# Designing a minibinder against Nitrosomonas FlhC

The target is the transcriptional activator FlhC from Nitrosomonas, possibly a single domain of it.

Target sequence: MVATRELEKLNLAFDLLNAGLRISFVNEETLIDKRTLRLWWKEKHGRPLSKGRRLNSIQGFIKSYEIAANLSAFISLHKHLYGSDFSIKMLYRIWKEYQLTCGDLDINIAYLSLRDIRRGTVCLSYCNCCKIDFVYDAANRYTSRCPFCKNPVIKN

Starting binder sequence: NALKILLAQLPVFVLHIKGYTKKKRKRFKRMEEYIRSVKLTKEEKEEVKKALKRYIAEYEHDKKHKELVKFLRKLIKILEE

Computed backbone of the complex, before any changes:
Amino acid sequence: MVATRELEKLNLAFDLLNAGLRISFVNEETLIDKRTLRLWWKEKHGRPLSKGRRLNSIQGFIKSYEIAANLSAFISLHKHLYGSDFSIKMLYRIWKEYQLTCGDLDINIAYLSLRDIRRGTVCLSYCNCCKIDFVYDAANRYTSRCPFCKNPVIKN
Amino acid sequence: NALKILLAQLPVFVLHIKGYTKKKRKRFKRMEEYIRSVKLTKEEKEEVKKALKRYIAEYEHDKKHKELVKFLRKLIKILEE
Repeated sequence: MVATRELEKLNLAFDLLNAGLRISFVNEETLIDKRTLRLWWKEKHGRPLSKGRRLNSIQGFIKSYEIAANLSAFISLHKHLYGSDFSIKMLYRIWKEYQLTCGDLDINIAYLSLRDIRRGTVCLSYCNCCKIDFVYDAANRYTSRCPFCKNPVIKN
Repeated sequence: NALKILLAQLPVFVLHIKGYTKKKRKRFKRMEEYIRSVKLTKEEKEEVKKALKRYIAEYEHDKKHKELVKFLRKLIKILEE
């Protein structure tokens, strides 16, 4: 007999794959092996699971102020609702909510943004002018300033 | 909590419209659809209207933001339906 928690985990893994989350991330977060995920996908959809984009961090993705602004909005929404907590179920839920108000977001970028905040490889800074948190990394020109007003970080 | 999400998203929405006009009409449509679909109590609607009125007051005399102000007033009317 399959426990209710195991069925919920399988359904969540399916939802994440359908949302486009990379199989390696689904495997890592649900512990369902990749072979099972690939077979289930092919059986369900009649075609093999396609390869995703090969981004390993959000720093390489942030190539404009608009992208920086979109990621800052996503991370701020997560922080507002969940603080520093993370689960793959929270990711799926907030990713859906973000898209209702802010537009399309690649779920892999959403995953990596929260992971990189948790790891400390990027930070949140605060813009006093816009009254909003933004993704900050001094080494990236699009995240060394507030992406909404483009004013530099005030270091008082 | 729908109120908490909406109040967190309003400042970001306003900032996106101010700084990134490329998808402005899509952002207007998306926000309008969200407001029409969200289930808020009478008290929650008043909180959202109060927040919208603060943004309107901030920008109503700025000709650069006439479309934003017009849209925010439309959202208030929708919440009053």

Every structure and every verdict on binding here comes from prediction, not from measurement.

## Candidate 1: I5T/R30I

In the starting binder, I5 on helix 1 rests against target L81 and E97, and R30 on helix 2 lies against target T101 and G103. Relative to this first incumbent, predicted binding persists essentially unchanged with I5T/R30I.

The smaller, more polar T5 only grazes the target, while I30 keeps the contact with target T101. The pair is tolerated, although opposing effects could be cancelling, and neither mutation is kept.

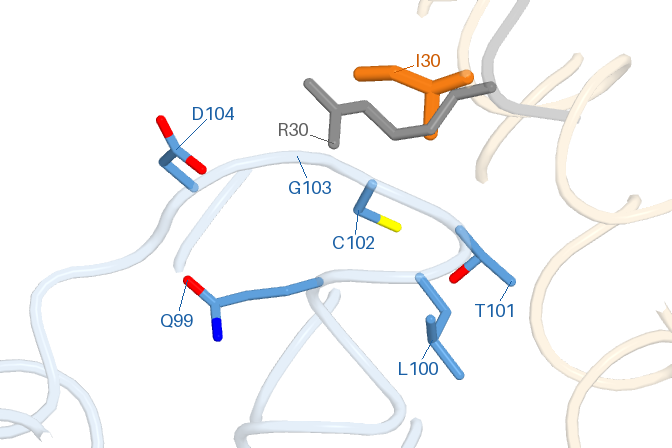
R30I beside target residues Q99 to D104, with the old side chain in gray, the new one in orange and the target's residues in blue. Dashes in these pictures mark polar contacts in a single prediction; the text counts only contacts that most of the models share.

## Candidate 2: Y34N

The binder's Y34, on helix 2, lays its ring against target L100 and T101. With Y34N, the modelled hold on the target is far looser.

The mutant cannot be placed on the target with confidence, so its contacts are unknown. Asparagine is short and polar, and probably cannot cover the surface that the ring covers. Y34 stays.

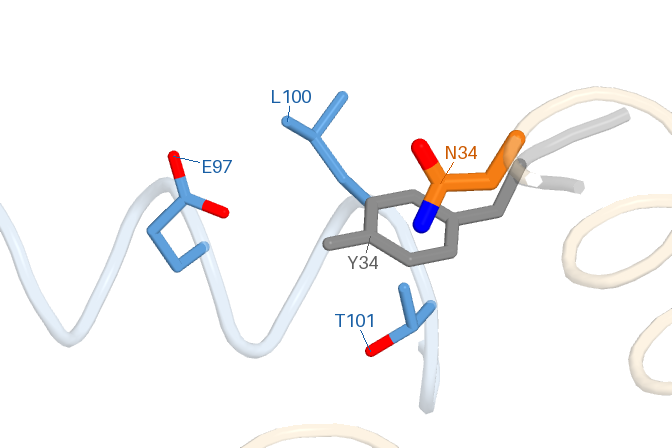
Y34N with target E97, L100 and T101.

## Candidate 3: Y55Q

Y55 sits on binder helix 3 and has no consistent contact with the target. When Y55Q is tried, binding rises, per the model.

Q55 also stays clear of the target, so the contacts do not explain the gain. An indirect effect through the binder's own fold is possible. Y55Q is carried forward in the new incumbent.

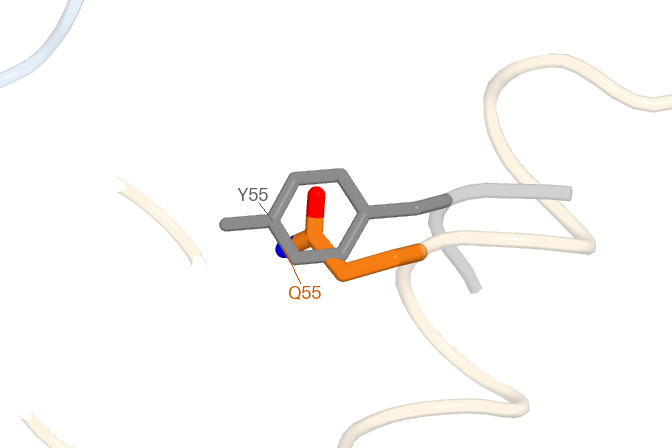
Y55Q, with no target residue near enough to be drawn.

## Candidate 4: K4Q/R30T

The binder's K4, on helix 1, touches target L81. In this incumbent, R30 lies along target L100 to G103 and hydrogen-bonds to the backbone of target Q99. It would seem that K4Q/R30T leaves predicted affinity much lower.

Q4 merely brushes target L81, and T30 reaches only target L100. Elsewhere, binder H16 loses target A69 and F148, and new contacts from binder Q9 and R27 apparently do not compensate. Losing arginine's reach is a plausible cause, but the two mutations cannot be separated here. Both are discarded.

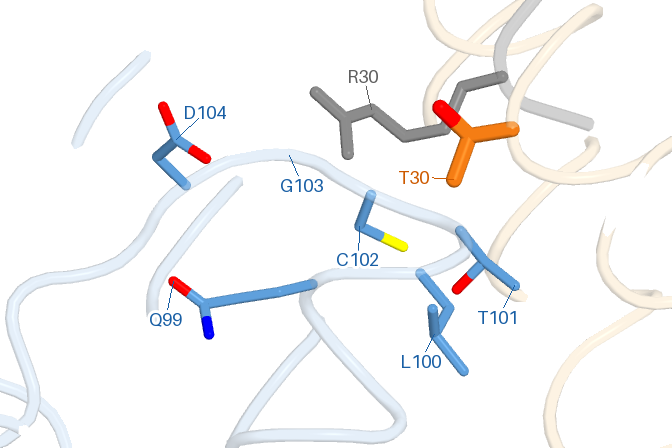
R30T with target residues Q99 to D104.

## Candidate 5: K23N

K23, in the loop between binder helices 1 and 2, leans on target E66 and forms a salt bridge with it. With K23N, computed binding stays about level with the incumbent's.

N23 hydrogen-bonds to the same glutamate. A neutral partner appears to serve about as well as a charged one, and the incumbent stands.

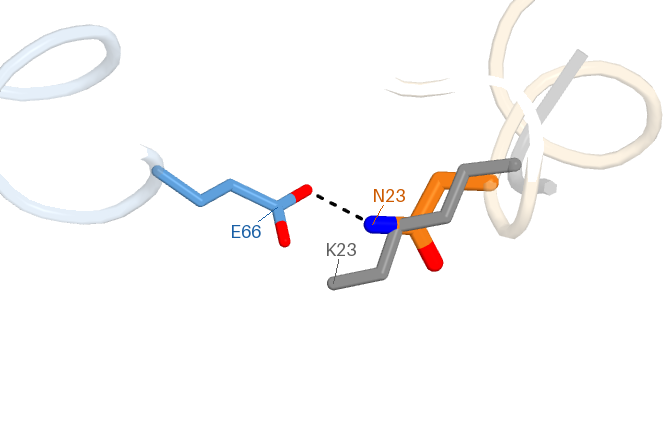
K23N with target E66.

## Candidate 6: K23Q

The binder's K23, salt-bridged to target E66, now becomes glutamine. The predicted hold is neither appreciably tighter nor looser.

Q23 makes only glancing contact with target E66, so even a replacement hydrogen bond seems unnecessary. Water competes for exposed charges, which may be why this salt bridge contributes little. K23Q is not kept.

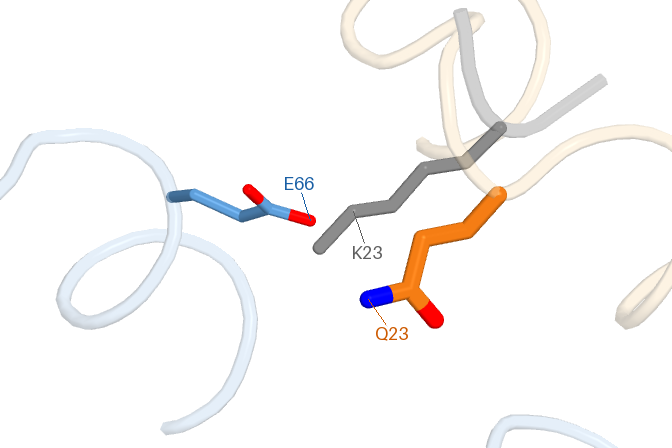
K23Q with target E66.

## Candidate 7: G19A

G19, at the end of binder helix 1, just skims target F148 and K150. On trying G19A, modelled binding rises.

The added methyl group settles against the ring of target F148. Alanine also favors a helix more than glycine does, so the gain may reflect both better packing and a steadier backbone. G19A joins Y55Q in the incumbent.

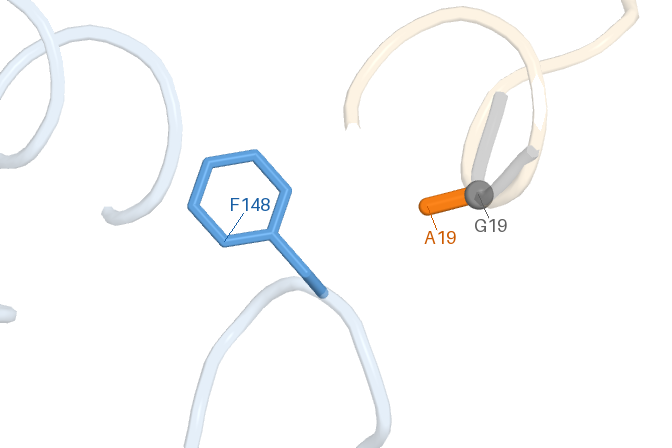
G19A with target F148.

## Candidate 8: Y20N

Y20, in the binder loop after helix 1, nestles against target Y65, E66 and A69 and hydrogen-bonds to the backbone of target Y65, E66 and P147. Y20N appears to leave predicted affinity far lower.

N20 makes no lasting contact with the target. Binder V12 also loses target I132, and new hydrogen bonds from binder Q9 do not rescue the design. Tyrosine combines a broad ring with a distant hydroxyl, and asparagine is probably too short to do either job. Y20 stays.

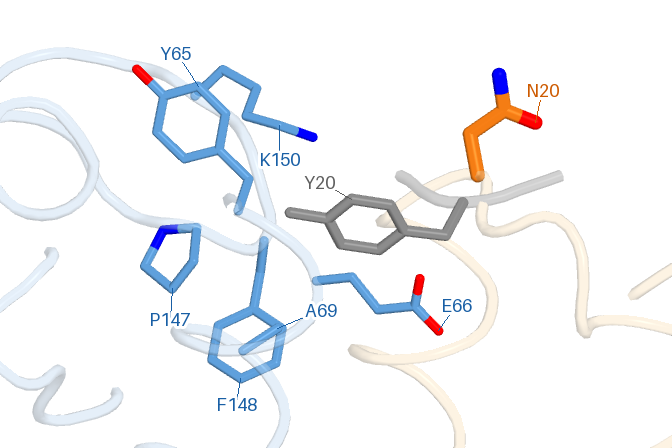
Y20N with target Y65, E66, A69, P147, F148 and K150.

## Candidate 9: M31Q/Y34V

On binder helix 2, M31 lightly touches target T101, while Y34 covers target L100 and T101. With M31Q/Y34V, predicted binding deteriorates relative to the incumbent.

Q31 gains a hydrogen bond to the backbone of target T101. V34 still touches that threonine but misses target L100, which binder R30 also loses. Together with Y34N, this suggests that position 34 needs a large side chain, although M31Q may share the blame. The pair is dropped.

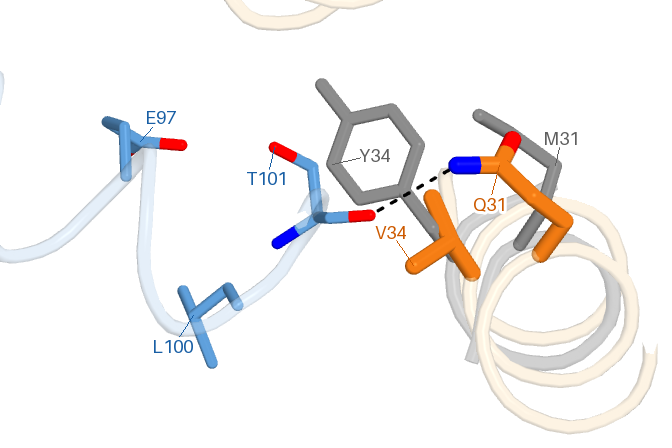
M31Q and Y34V with target E97, L100 and T101.

## Candidate 10: Q9N/A19I

Along binder helix 1, Q9 contacts target L77 and A19 contacts target F148. Q9N/A19I makes the computed hold much looser.

N9 trades target L77 for contact with target C102 and a hydrogen bond to target T101, while I19 stays on target F148. New polar links appear elsewhere, but binder K4 and A8 lose target H80, and binder V12 loses target A73. Helix 1 seems to have shifted, perhaps because isoleucine is too bulky or because asparagine suits the helix poorly. Neither mutation is kept.

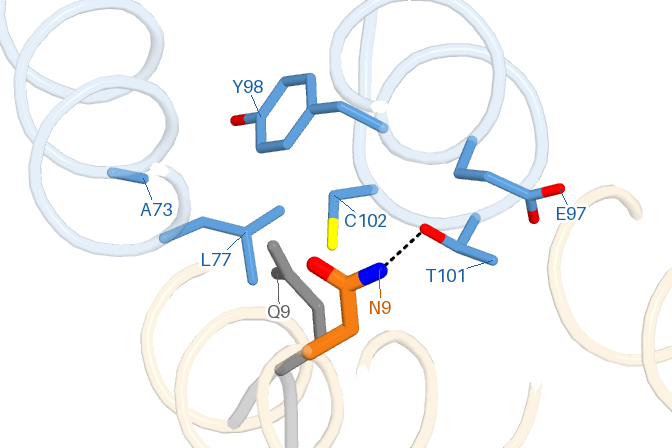
Q9N with target A73, L77, E97, Y98, T101 and C102.

## Candidate 11: L15A

L15, on binder helix 1, fits against a hydrophobic cluster of target C130, I132 and F148. With L15A, binding drops, per the model.

A15 reaches only target F148, and the neighboring binder V12 loses target I132. Shortening the side chain probably leaves this nonpolar patch underfilled. L15 stays.

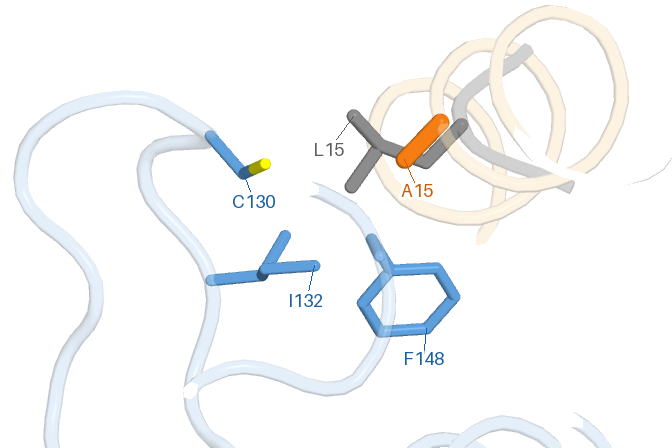
L15A with target C130, I132 and F148.

## Candidate 12: Q9L/H16L

Both residues are polar and lie on binder helix 1, Q9 against target L77 and H16 against target A69, N70 and F148. It would seem that Q9L/H16L leaves predicted affinity higher.

L9 keeps target L77 and adds target E97 and T101. L16 keeps target A69 and F148, exchanging target N70 for Y98 and C102. Binder I5, A8 and F13 also gain contacts, while K4, V12 and R30 give some up. Leucine favors helices and can be buried without stranding polar groups, which likely suits this largely nonpolar surface. The credit belongs to the pair, and both mutations enter the incumbent.

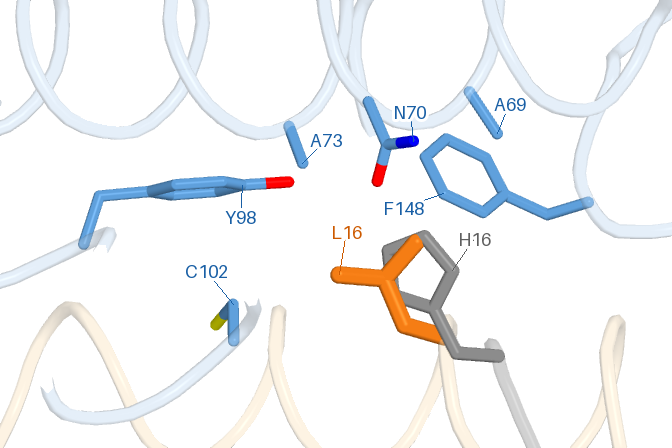
H16L with target A69, N70, A73, Y98, C102 and F148.

## Candidate 13: K26H

K26, on binder helix 2, makes only faint contact with D104 in a target loop. Under K26H, modelled binding remains about the same.

H26 has no regular partner on the target. The lysine apparently contributes little that can be lost, and the incumbent is unchanged.

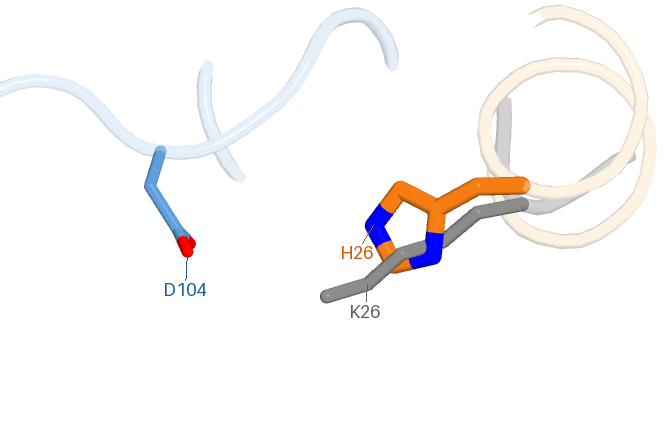
K26H with target D104.

## Candidate 14: K26M

The binder's K26, at the fringe of target D104, is next replaced by methionine. The predicted hold ends up neither clearly tighter nor looser.

M26 lies against target G103, but a small nonpolar contact at the rim of the interface seems to be worth little. K26M is not adopted.

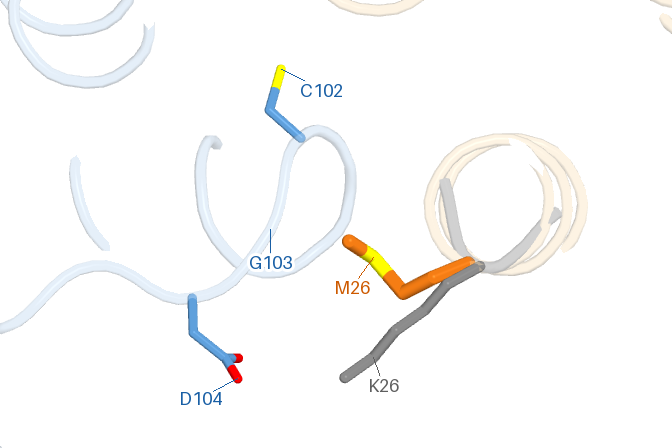
K26M with target C102, G103 and D104.

## Candidate 15: K23T

The binder's loop residue K23 still forms its salt bridge with target E66. When K23T is tried, binding holds roughly steady, per the model.

T23 touches and hydrogen-bonds to target E66, and binder R27 now makes a salt bridge with it, while binder Y20 loses its bond to that residue's backbone. As with asparagine and glutamine, the charge at position 23 looks dispensable. The incumbent keeps K23.

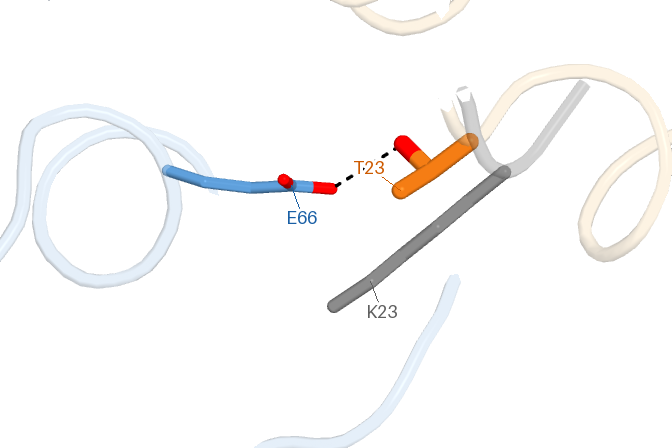
K23T with target E66.

## Candidate 16: R30I

The binder's R30 now stretches across target L100, T101 and G103, hydrogen-bonds to the backbone of target Q99 and forms a salt bridge with target D104. R30I alone appears to leave predicted affinity lower.

I30 touches target L100 and T101 but can form neither polar link. Binder K26 takes over the salt bridge to target D104 without making up the loss, and binder A8, L16 and Y20 each lose some contact. The same mutation was tolerated in candidate 1, perhaps because R30 lacked these polar links in the starting design, or because I5T masked the cost. R30 stays.

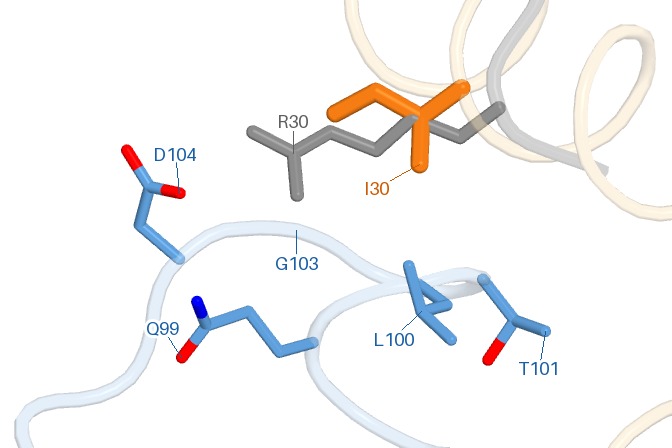
R30I with target Q99, L100, T101, G103 and D104.

## Candidate 17: L72F

L72 lies on binder helix 4 and does not engage the target. With L72F, computed binding persists much as it is in the incumbent.

F72 likewise stays off the target, and small rearrangements around target E66 and Y98 have no evident net effect. The binder seems to accommodate the larger side chain, but L72F is not kept.

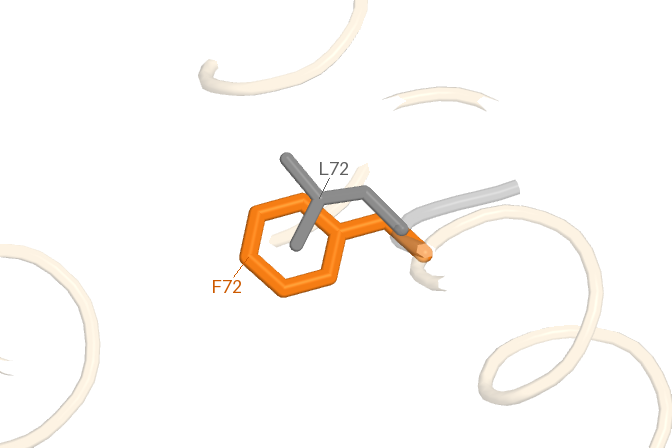
L72F, with no target residue within drawing range.

## The resulting design

The best design is candidate 12, which carries Q9L/H16L/G19A/Y55Q. It is predicted to bind far better than the starting design, and its interface is modelled with confidence.

Final binder sequence: NALKILLALLPVFVLLIKAYTKKKRKRFKRMEEYIRSVKLTKEEKEEVKKALKRQIAEYEHDKKHKELVKFLRKLIKILEE

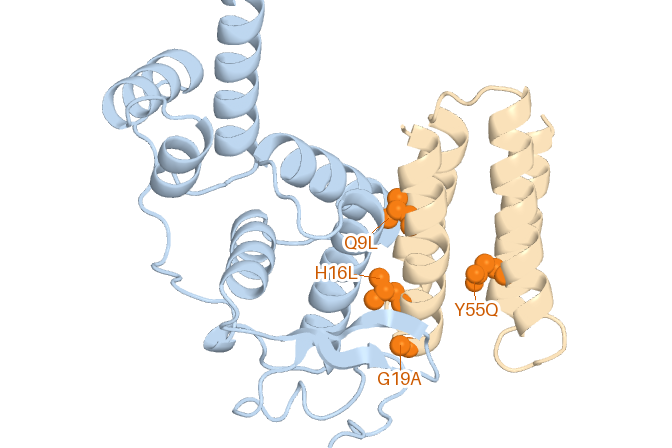
The whole final complex, with the target in pale blue, the binder in pale orange and the side chains that differ from the start as orange spheres.

## What the target wants from a binder

The predictions favor a hydrophobic face on binder helix 1. L15 covers target C130, I132 and F148, and the leucines at 9 and 16, supported only as a pair, extend that face across target A69, L77, Y98 and C102. At binder position 19, alanine does better than glycine beside target F148, while isoleucine is doubtful, having been tried only in a losing pair.

They also favor long side chains that combine packing with polar bonds. Binder Y20 reaches the backbone of target Y65, E66 and P147, and Y34 covers target L100 and T101 while hydrogen-bonding to target E97. R30 links the backbone of target Q99 with target D104. Binder positions 23 and 26 tolerate every replacement tried, and glutamine is preferred to tyrosine at 55 for reasons the contacts do not reveal.

The changes to avoid, according to the predictions, are shrinking binder L15, Y20 or Y34, replacing R30 once its polar links have formed, and accepting new hydrogen bonds or salt bridges at the expense of nonpolar packing.